The target is the FAD assembly factor SdhE: MTENGTPLASETQTPEKAESLENRRKRLRFRSWHRGTREMDLLMGSFADAHVGGFDHAMLDRFEALLELGDPDLYDWMSGREPVPAEHDNDVMRLLTAFRYTPRQGS

The starting design is a 90-residue minibinder: SELEYLRRYFNEYKDYLLELLENVKKVPVKPNFDIFFQIYNDAMRLLKKRKEQYKNDKEIIDLLKEAEKEIKAIAREVTALEKEAKRRAQ

This is the structural model for those sequences.
């Protein structure tokens, strides 16, 4: 219940330019599958398939920032070879480093 | 084969870019031109990288150049739609 009766800017979505949640999820899944190497495509694409459907816009913001990082760094963090730097440590990164891609037999 | 892998890879870009183009044509009320150009720019960056990687493989280079031409043709259609949408909003 609103206290002030003012227009609810945070509740009323702004402008027709805003990307829908569904379209944003599709775009970031596509970008995850198109990292540029077969191994990184599988790792990042499989993560996105497992998790992106449950992300809200705030989590998608953090995931999109993560996708801008370099693949060697992402690989080192996902494999446990290097610790995640504090500046990149957030809920989405913790999901990524906890993610265990295990190829299924016969898939 | 590497050639078949790269062909499929850039066909996926082409297919998604065509989907984004079709979405713009169907419902111009709130077209997401920024989405198209982000994916387009990613494709162009990757094509440039692959051309450097495979510069000594004529067959792969020819495939990459053809993919580039096809993707740029889609972008020309989107640019024309963006210009028309901008005129209508004014």
């Amino acid at each position: 219940m609103t206290e002030n009766g003012t227009p609810l800017a945070s509740e009323t979505q702004t402008p027709e330019k805003a990307e829908s949640l569904e379209n944003r999820r599709k775009r970031l899944r596509f970008r995850s599958w198109h990292r540029g190497t077969r191994e990184m495509d599988l790792l990042m694409g499989s993560f996105a398939d497992a998790h992106v459907g449950g992300f809200d816009h705030a989590m998608l913001d953090r995931f999109e920032a993560l996708l801008e990082l370099g693949d060697p760094d992402l690989y080192d963090w996902m494999s446990g070879r290097e610790p995640v730097p504090a500046e990149h440590d957030n809920d989405v990164m913790r999901l990524l480093t906890a993610f265990r891609y295990t190829p299924r037999q016969g898939s | 084969s590497e050639l078949e892998y790269l062909r499929r890879y850039f066909n996926e870009y082409k297919d998604y870019l065509l989907e984004l183009l079709e979405n713009v044509k169907k419902v111009p009320v709130k077209p997401n031109f920024d989405i198209f150009f982000q994916i387009y720019n990613d494709a162009m960056r990757l094509l440039k990288k692959r051309k450097e990687q495979y510069k000594n493989d004529k067959e792969i280079i020819d495939l990459l150049k053809e993919a580039e031409k096809e993707i740029k043709a889609i972008a020309r259609e989107v640019t024309a739609l963006e210009k028309e949408a901008k005129r209508r909003a004014q």

The site centers on a helix and the following loop of the target. Target Lys26, Arg27, Arg31 and Arg38 supply positive charge, target Phe30 and His34 offer rings for packing, and the loop exposes backbone groups for hydrogen bonding. The binder meets this surface with its first two helices.

All structures and binding effects described here are computed, and none is measured. Every substitution is in the binder, and each step is compared with the working design, the best one up to that point.

## Step 1: positions 9 and 32

The Tyr9Lys and Asn32Asp variant is predicted to bind more tightly than the starting design. On helix 1, binder Tyr9 hydrogen bonds to the backbone of target His34 and Gly36. Lysine instead bonds to the backbone of target Trp33 and forms a salt bridge with target Asp41, while binder Tyr5 gains contacts with target Thr37 and Asp41. Binder Asp32 makes no stable contact, so lysine is the likelier contributor, although it is not tested alone. Both substitutions enter the working design.

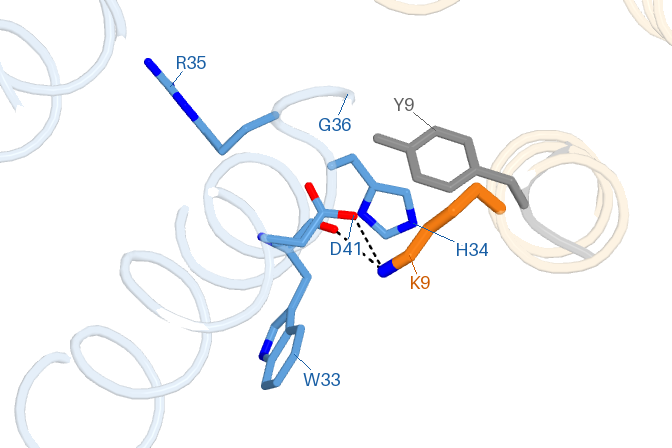
Tyr9Lys is shown with the old side chain in gray, the new one in orange, and target Trp33, His34, Arg35, Gly36 and Asp41 in blue. Only one of the repeated predictions is pictured each time, with dashes for its possible hydrogen bonds; some don't hold up in repeat predictions, and the text doesn't count them.

## Step 2: positions 5 and 9

With Tyr5Ile and Lys9Phe in place, predicted binding falls sharply. Binder Tyr5 lies across target Gly36 to Arg38 and hydrogen bonds to target Thr37 and Asp41, whereas isoleucine reaches only the glycine. Phenylalanine rests against target His34 and Arg35 but cannot replace the lysine's salt bridge. The binder adopts a different pose, plausibly because these polar anchors are gone, and neither substitution is kept.

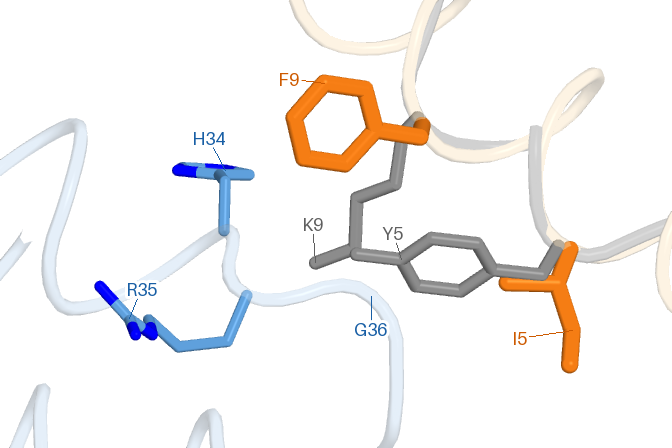
Tyr5Ile and Lys9Phe appear beside target His34, Arg35 and Gly36, with the old binder overlaid on the new pose.

## Step 3: positions 8 and 16

The Arg8Asp and Tyr16Val variant shows greatly reduced binding in the prediction. Aspartate might be expected to relieve repulsion between binder Arg8 and target Arg38. Valine, however, removes the ring that lies against target Lys26 and Phe30, and it is less suited to a helix. The variant cannot be placed reliably on the target, so this explanation is tentative. The pair is discarded.

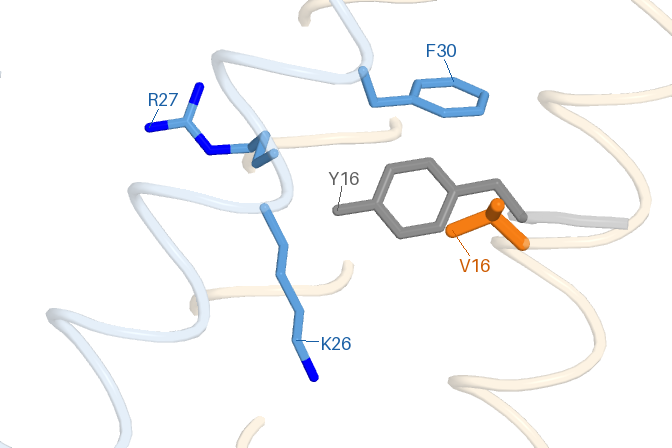
Tyr16Val is shown with target Lys26, Arg27 and Phe30.

## Step 4: positions 12 and 50

The modeled complex suggests that Glu12Ser with Arg50Tyr leaves binding about the same. Serine loses the glutamate's hydrogen bond to target His34 but sits against that ring and target Phe30. On helix 2, tyrosine preserves the arginine's bond to the backbone of target Gly36. New bonds from binder Lys9 and Lys49 to the target loop may offset contacts lost by binder Tyr5. The working design is unchanged.

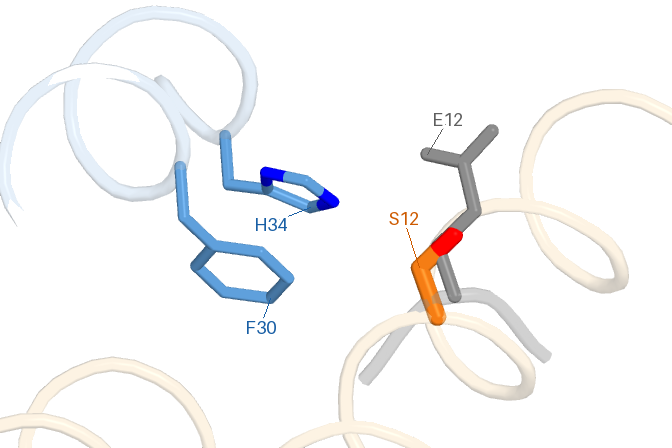
Glu12Ser is shown with target Phe30 and His34.

## Step 5: positions 16, 35, 38 and 46

Together, Tyr16Asp, Ile35Leu, Gln38Met and Leu46Arg seem to hurt predicted binding severely. No reliable pose emerges, leaving only the old contacts as a guide. The set removes the ring against target Phe30 and the amide that bonds to target Arg27, and it adds positive charge near an already basic loop. Any of these could contribute, and none is retained.

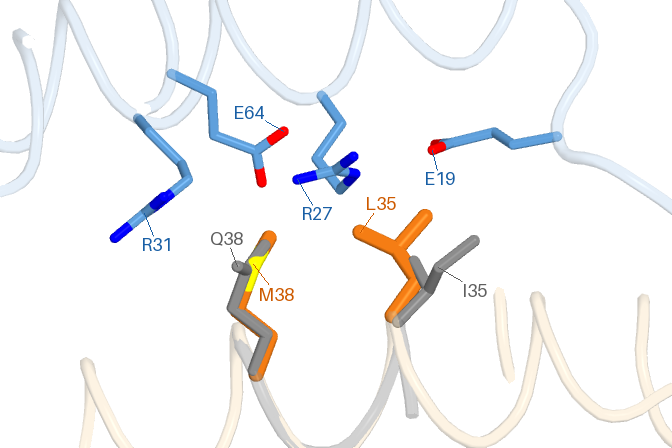
Ile35Leu and Gln38Met are overlaid on the earlier pose, near target Glu19, Arg27, Arg31 and Glu64.

## Step 6: positions 16, 39, 46 and 50

With Tyr16Phe, Ile39Glu, Leu46Arg and Arg50Ile, the complex is predicted to form much less readily. In a shifted pose, binder Glu39 forms salt bridges with target Arg27 and Arg31 but lacks the isoleucine's contact with target Phe30. Binder Arg46 pairs with target Asp71 while approaching the like-charged target Arg35. The hydrogen bond to target Gly36 and the salt bridge to target Asp41 both disappear. The new charge pairs apparently do not compensate, and the set is dropped.

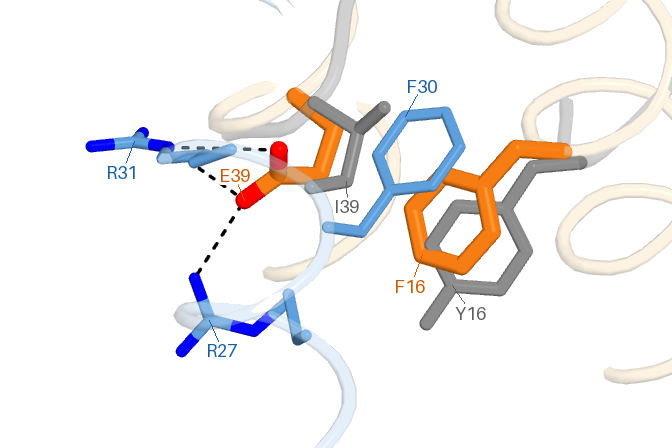
Ile39Glu and Tyr16Phe appear beside target Arg27, Phe30 and Arg31, with the old binder overlaid on the new pose.

## Step 7: positions 5, 9, 29 and 35

The Tyr5Leu, Lys9Glu, Val29Glu and Ile35Leu variant is expected to bind far less tightly than the working design. The binder docks differently: its residues 5 and 9 only graze the target loop, and its residue 35 moves from target Glu19 and Arg27 to target Asn23. Reversing the charge that paired with target Asp41 is one plausible cause. The working design stands.

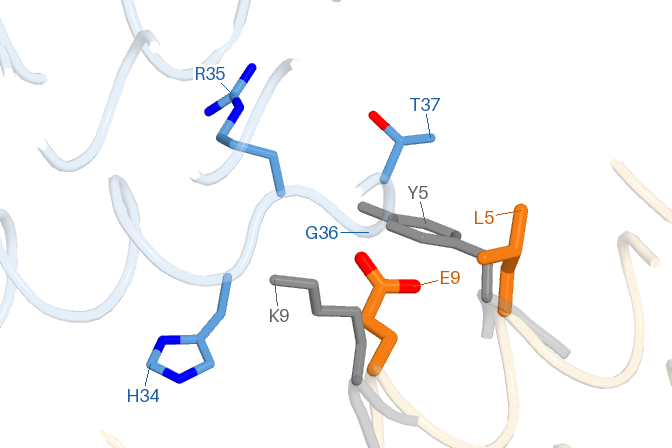
Tyr5Leu and Lys9Glu appear beside target His34 to Thr37, with the old binder overlaid on the new pose.

## Step 8: positions 9, 12, 13 and 30

With Lys9Arg, Glu12Leu, Tyr13His and Lys30Arg in place, computed binding drops steeply. Binder residues 9, 12 and 13 all touch target His34 in the working design, so changing them together may disrupt the fit around that ring. The variant has no dependable pose in which to check this, and it is set aside.

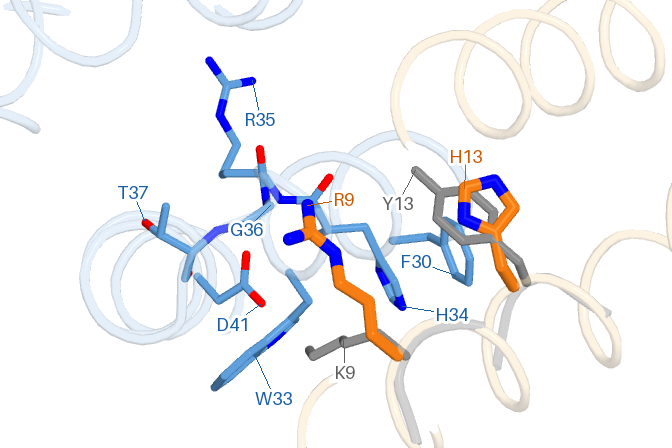
Lys9Arg and Tyr13His are overlaid on the earlier pose, with target residues including Phe30, His34 and Asp41.

## Step 9: positions 1, 30, 38 and 50

The Ser1His, Lys30Ser, Gln38Lys and Arg50Tyr variant shows much weaker predicted binding. Binder Gln38 hydrogen bonds to target Arg27, whereas lysine puts a positive charge beside that arginine. Repulsion there is the likeliest explanation, since binder positions 1 and 30 hardly engage the target and Arg50Tyr is tolerated in step 4. The set is not carried forward.

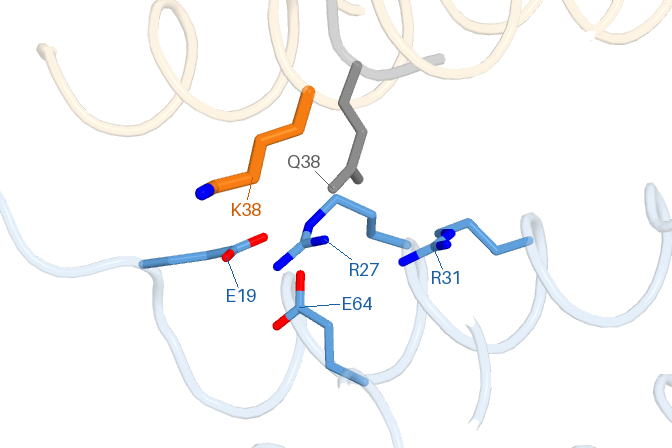
Gln38Lys is shown with target Glu19, Arg27, Arg31 and Glu64.

## Step 10: positions 5, 29, 35 and 50

The modeled complex suggests that Tyr5Trp, Val29Thr, Ile35Ala and Arg50Tyr together tighten binding. Tryptophan lies against target Thr37 and Arg38, without the former tyrosine's hydrogen bonds. Binder Tyr50 keeps the backbone bond to target Gly36 and adds packing there, while binder Thr29 and Ala35 make only glancing contact.

Elsewhere, binder Tyr16 gains a bond to the backbone of target Arg27, and binder Arg8 no longer sits close to target Arg38. Better fit and less repulsion may both help, but no single substitution can be credited. All four enter the working design.

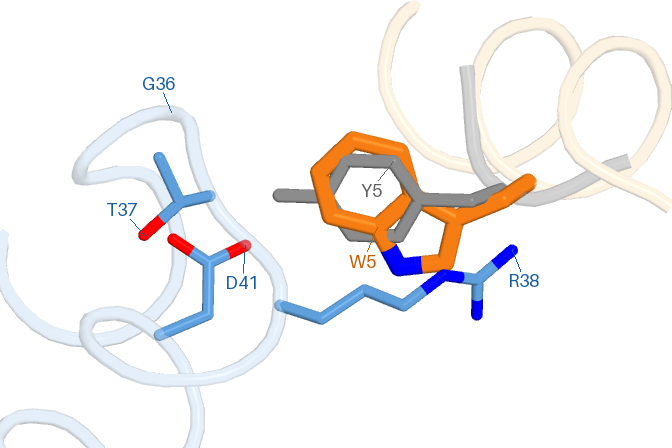
Tyr5Trp is shown with target Gly36, Thr37, Arg38 and Asp41.

## Step 11: positions 5, 13, 16 and 35

Trp5Thr, Tyr13Thr, Tyr16Asp and Ala35Gln appear to weaken predicted binding greatly. Small polar side chains replace the helix 1 rings that cover target Phe30, His34 and Arg38. Losing that broad packing surface probably matters, although the variant's pose is too uncertain to confirm it. None is kept.

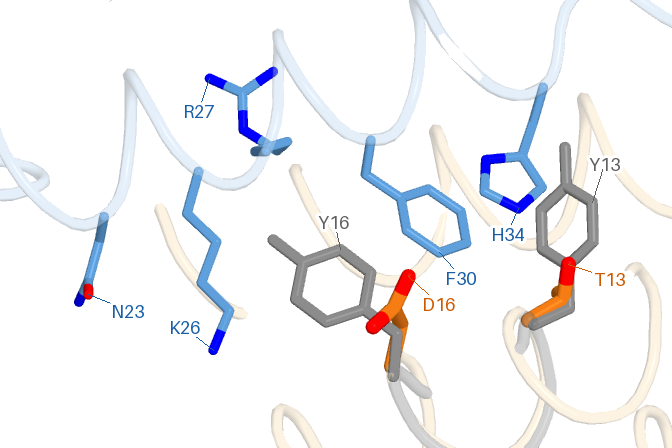
Tyr16Asp and Tyr13Thr are overlaid on the earlier pose, near target Asn23, Lys26, Arg27, Phe30 and His34.

## Step 12: positions 2, 32, 39 and 49

After Glu2Trp, Asp32Glu, Ile39Met and Lys49Arg, the complex is expected to form far less readily. Tryptophan removes the salt bridge from binder Glu2 to target Arg38, and binder Arg49 approaches target Arg35. Methionine touches target Arg27 and Phe30 but misses target Arg31, and binder Tyr16 loses its backbone bond. Both charge pairing and packing seem to suffer, and the working design is retained.

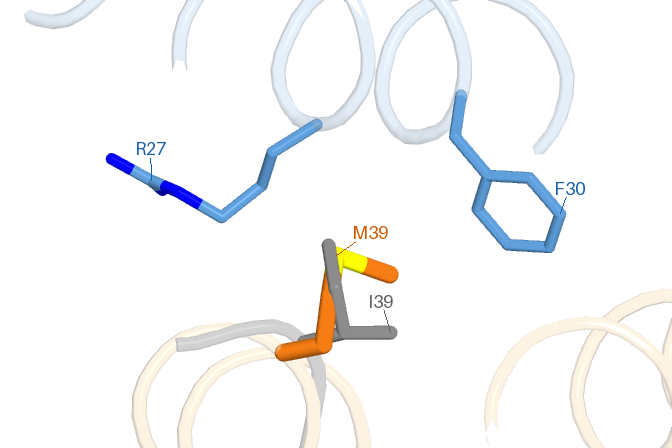
Ile39Met appears beside target Arg27 and Phe30, with the old binder overlaid on the new pose.

## Step 13: positions 2, 13, 39 and 50

The Glu2Lys, Tyr13Phe, Ile39Leu and Tyr50Met variant is predicted to bind much less tightly. Phenylalanine preserves the packing against target Phe30 and His34, but lysine loses the salt bridge to target Arg38 and methionine the bond to target Gly36. In the shifted pose, leucine touches only target Phe30, where isoleucine also reaches target Arg27 and Arg31, so side-chain shape may matter here. The variant is dropped.

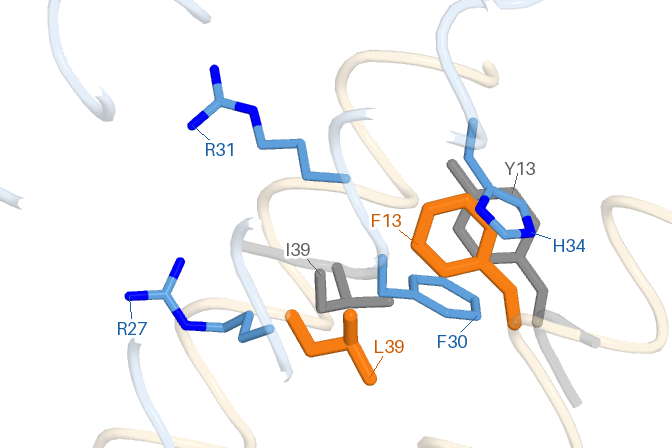
Ile39Leu and Tyr13Phe are shown with target Arg27, Phe30, Arg31 and His34.

## Step 14: positions 12, 19, 39 and 42

With Glu12Ser, Glu19Asp, Ile39Ala and Asp42Glu in place, modeled binding falls sharply. The pose shifts, and binder residue 12 moves from target His34 to target Trp33. Binder Asp19 still pairs with target Lys26, but binder Ala39 and Glu42 make no lasting contact. Losing their predecessors' hold on target Arg31 is a likely cause, even though glutamate preserves the charge. Nothing is carried forward.

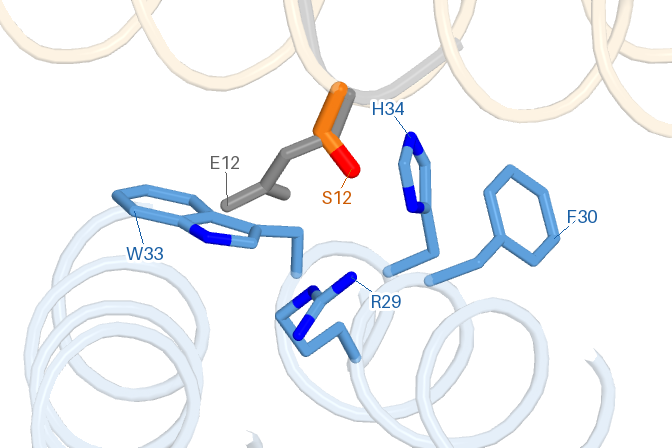
Glu12Ser appears beside target Arg29, Phe30, Trp33 and His34, with the old binder overlaid on the new pose.

## Step 15: positions 5, 13, 34 and 49

The Trp5Tyr, Tyr13Phe, Asp34Lys and Lys49Phe variant shows essentially unchanged predicted binding. Tyrosine rests against target Arg38 and bonds to target Asp41, while binder Phe13 still covers target Phe30 and His34. Binder positions 34 and 49 make little or no contact before or after. Keeping the rings appears sufficient in this combination, and the working design stays as it is.

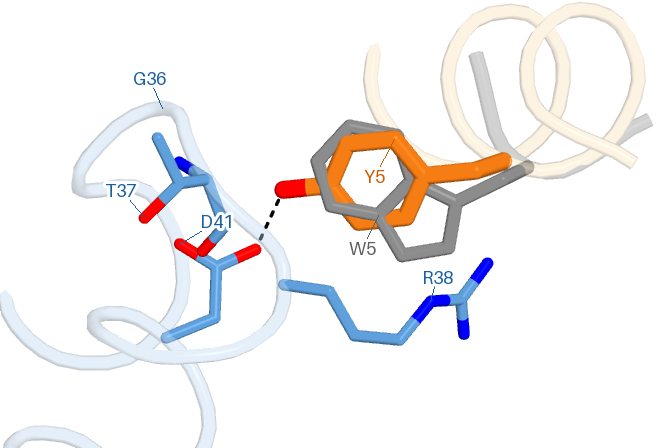
Trp5Tyr is shown with target Gly36, Thr37, Arg38 and Asp41.

## Step 16: positions 31 and 32

The modeled complex suggests that Pro31Thr with Asp32Asn makes little difference to binding. Where proline only brushes the target, threonine bonds to the backbone of target Lys17 and lies against target Glu19. Binder residue 32 remains disengaged. These contacts at the edge of the site bring no evident gain, and the pair is not adopted.

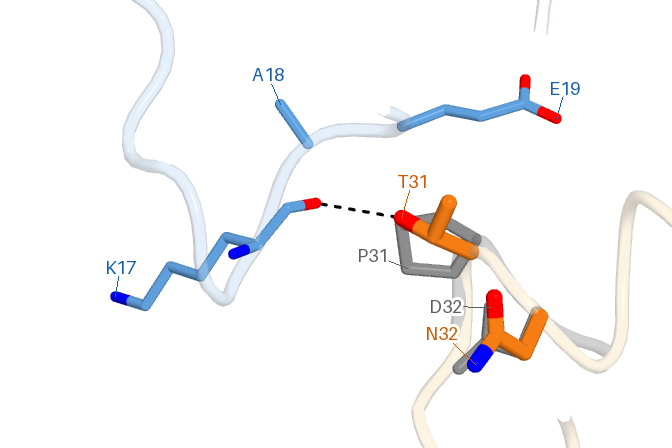
Pro31Thr and Asp32Asn are shown with target Lys17, Ala18 and Glu19.

## Step 17: positions 9, 16, 39 and 46

Lys9Arg, Tyr16Phe, Ile39Gln and Leu46Val seem to impair computed binding severely. Arginine keeps the salt bridge to target Asp41 but loses the backbone bond to target Trp33. Phenylalanine keeps the tyrosine's packing but has no hydroxyl to bond to target Arg27. Glutamine touches only target Arg31, and valine leaves target Gly36. These losses may add up in the shifted pose, and the set is discarded.

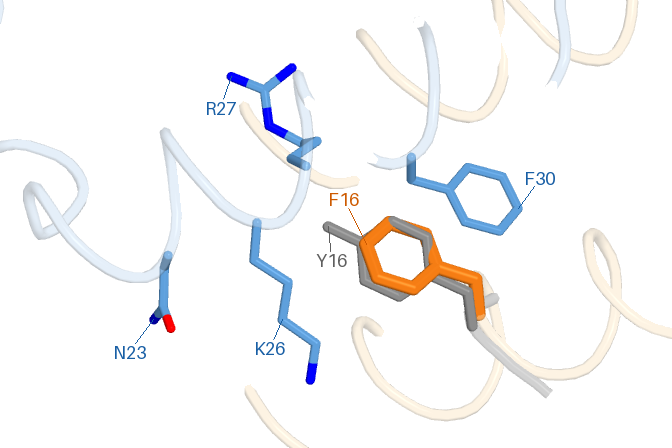
Tyr16Phe is shown with target Asn23, Lys26, Arg27 and Phe30.

## Step 18: positions 16 and 42

With Tyr16Trp and Asp42Asn, the complex is predicted to form much less readily. Tryptophan still meets target Lys26 and Phe30 but loses the tyrosine's contacts with target Arg27. Neutral asparagine gives up the salt bridge to target Arg31, and binder Ile39 also loses contact with that arginine. Either substitution could be responsible, and neither is kept.

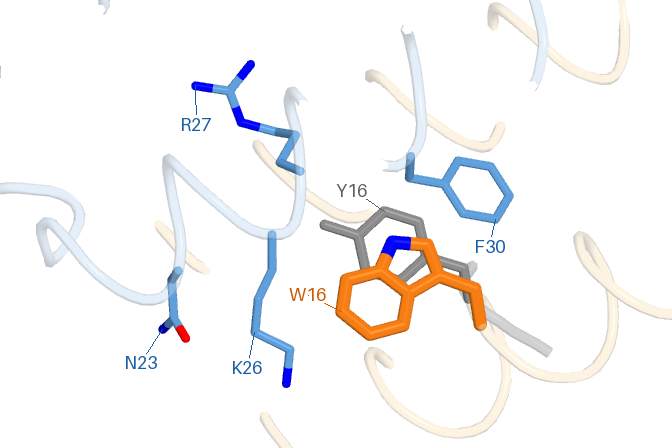
Tyr16Trp is shown with target Asn23, Lys26, Arg27 and Phe30.

## The resulting design and what the predictions favor

The best design is that of step 10, which is predicted to bind far better than the start, with a confidently modeled interface. It carries Tyr5Trp, Tyr9Lys, Val29Thr, Asn32Asp, Ile35Ala and Arg50Tyr.

Its sequence is: SELEWLRRKFNEYKDYLLELLENVKKVPTKPDFDAFFQIYNDAMRLLKKYKEQYKNDKEIIDLLKEAEKEIKAIAREVTALEKEAKRRAQ

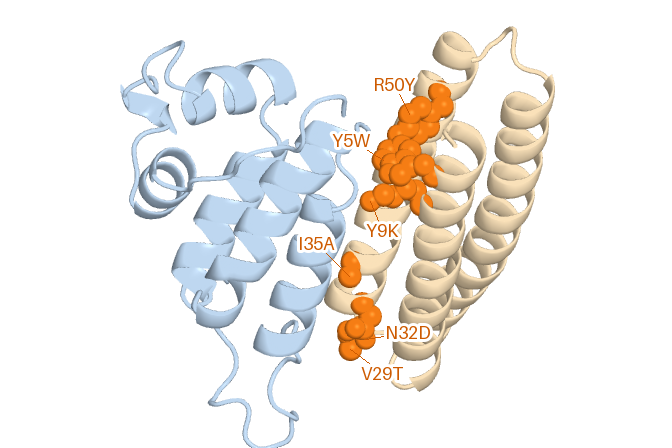
The final complex is shown with the target in pale blue, the binder in pale orange, and side chains that differ from the start as orange spheres.

Because substitutions are always tested in groups, preferences at single positions are inferences. On binder helix 1, the predictions favor a row of aromatic side chains: tryptophan or tyrosine at 5 against target Arg38, tyrosine or perhaps phenylalanine at 13 against target Phe30 and His34, and tyrosine at 16 to pack and bond at target Arg27. Complementary charges accompany them, with binder Glu2, Lys9 and Glu19 facing target Arg38, Asp41 and Lys26, respectively.

On binder helix 2, they favor Gln38 for hydrogen bonds to target Arg27 and Glu64, isoleucine at 39 among target Arg27, Phe30 and Arg31, and aspartate at 42 for the salt bridge to target Arg31. Binder Leu46 and Tyr50 cover target Gly36, with the tyrosine also bonding to its backbone. Peripheral binder positions 31, 32 and 34 appear more permissive.

The predictions disfavor stripping the rings from helix 1, breaking the charge pairs, or adding positive charge beside target Arg27 and Arg35. Even conservative replacements at binder positions 16, 39 and 42 occur only in variants predicted to bind far more weakly.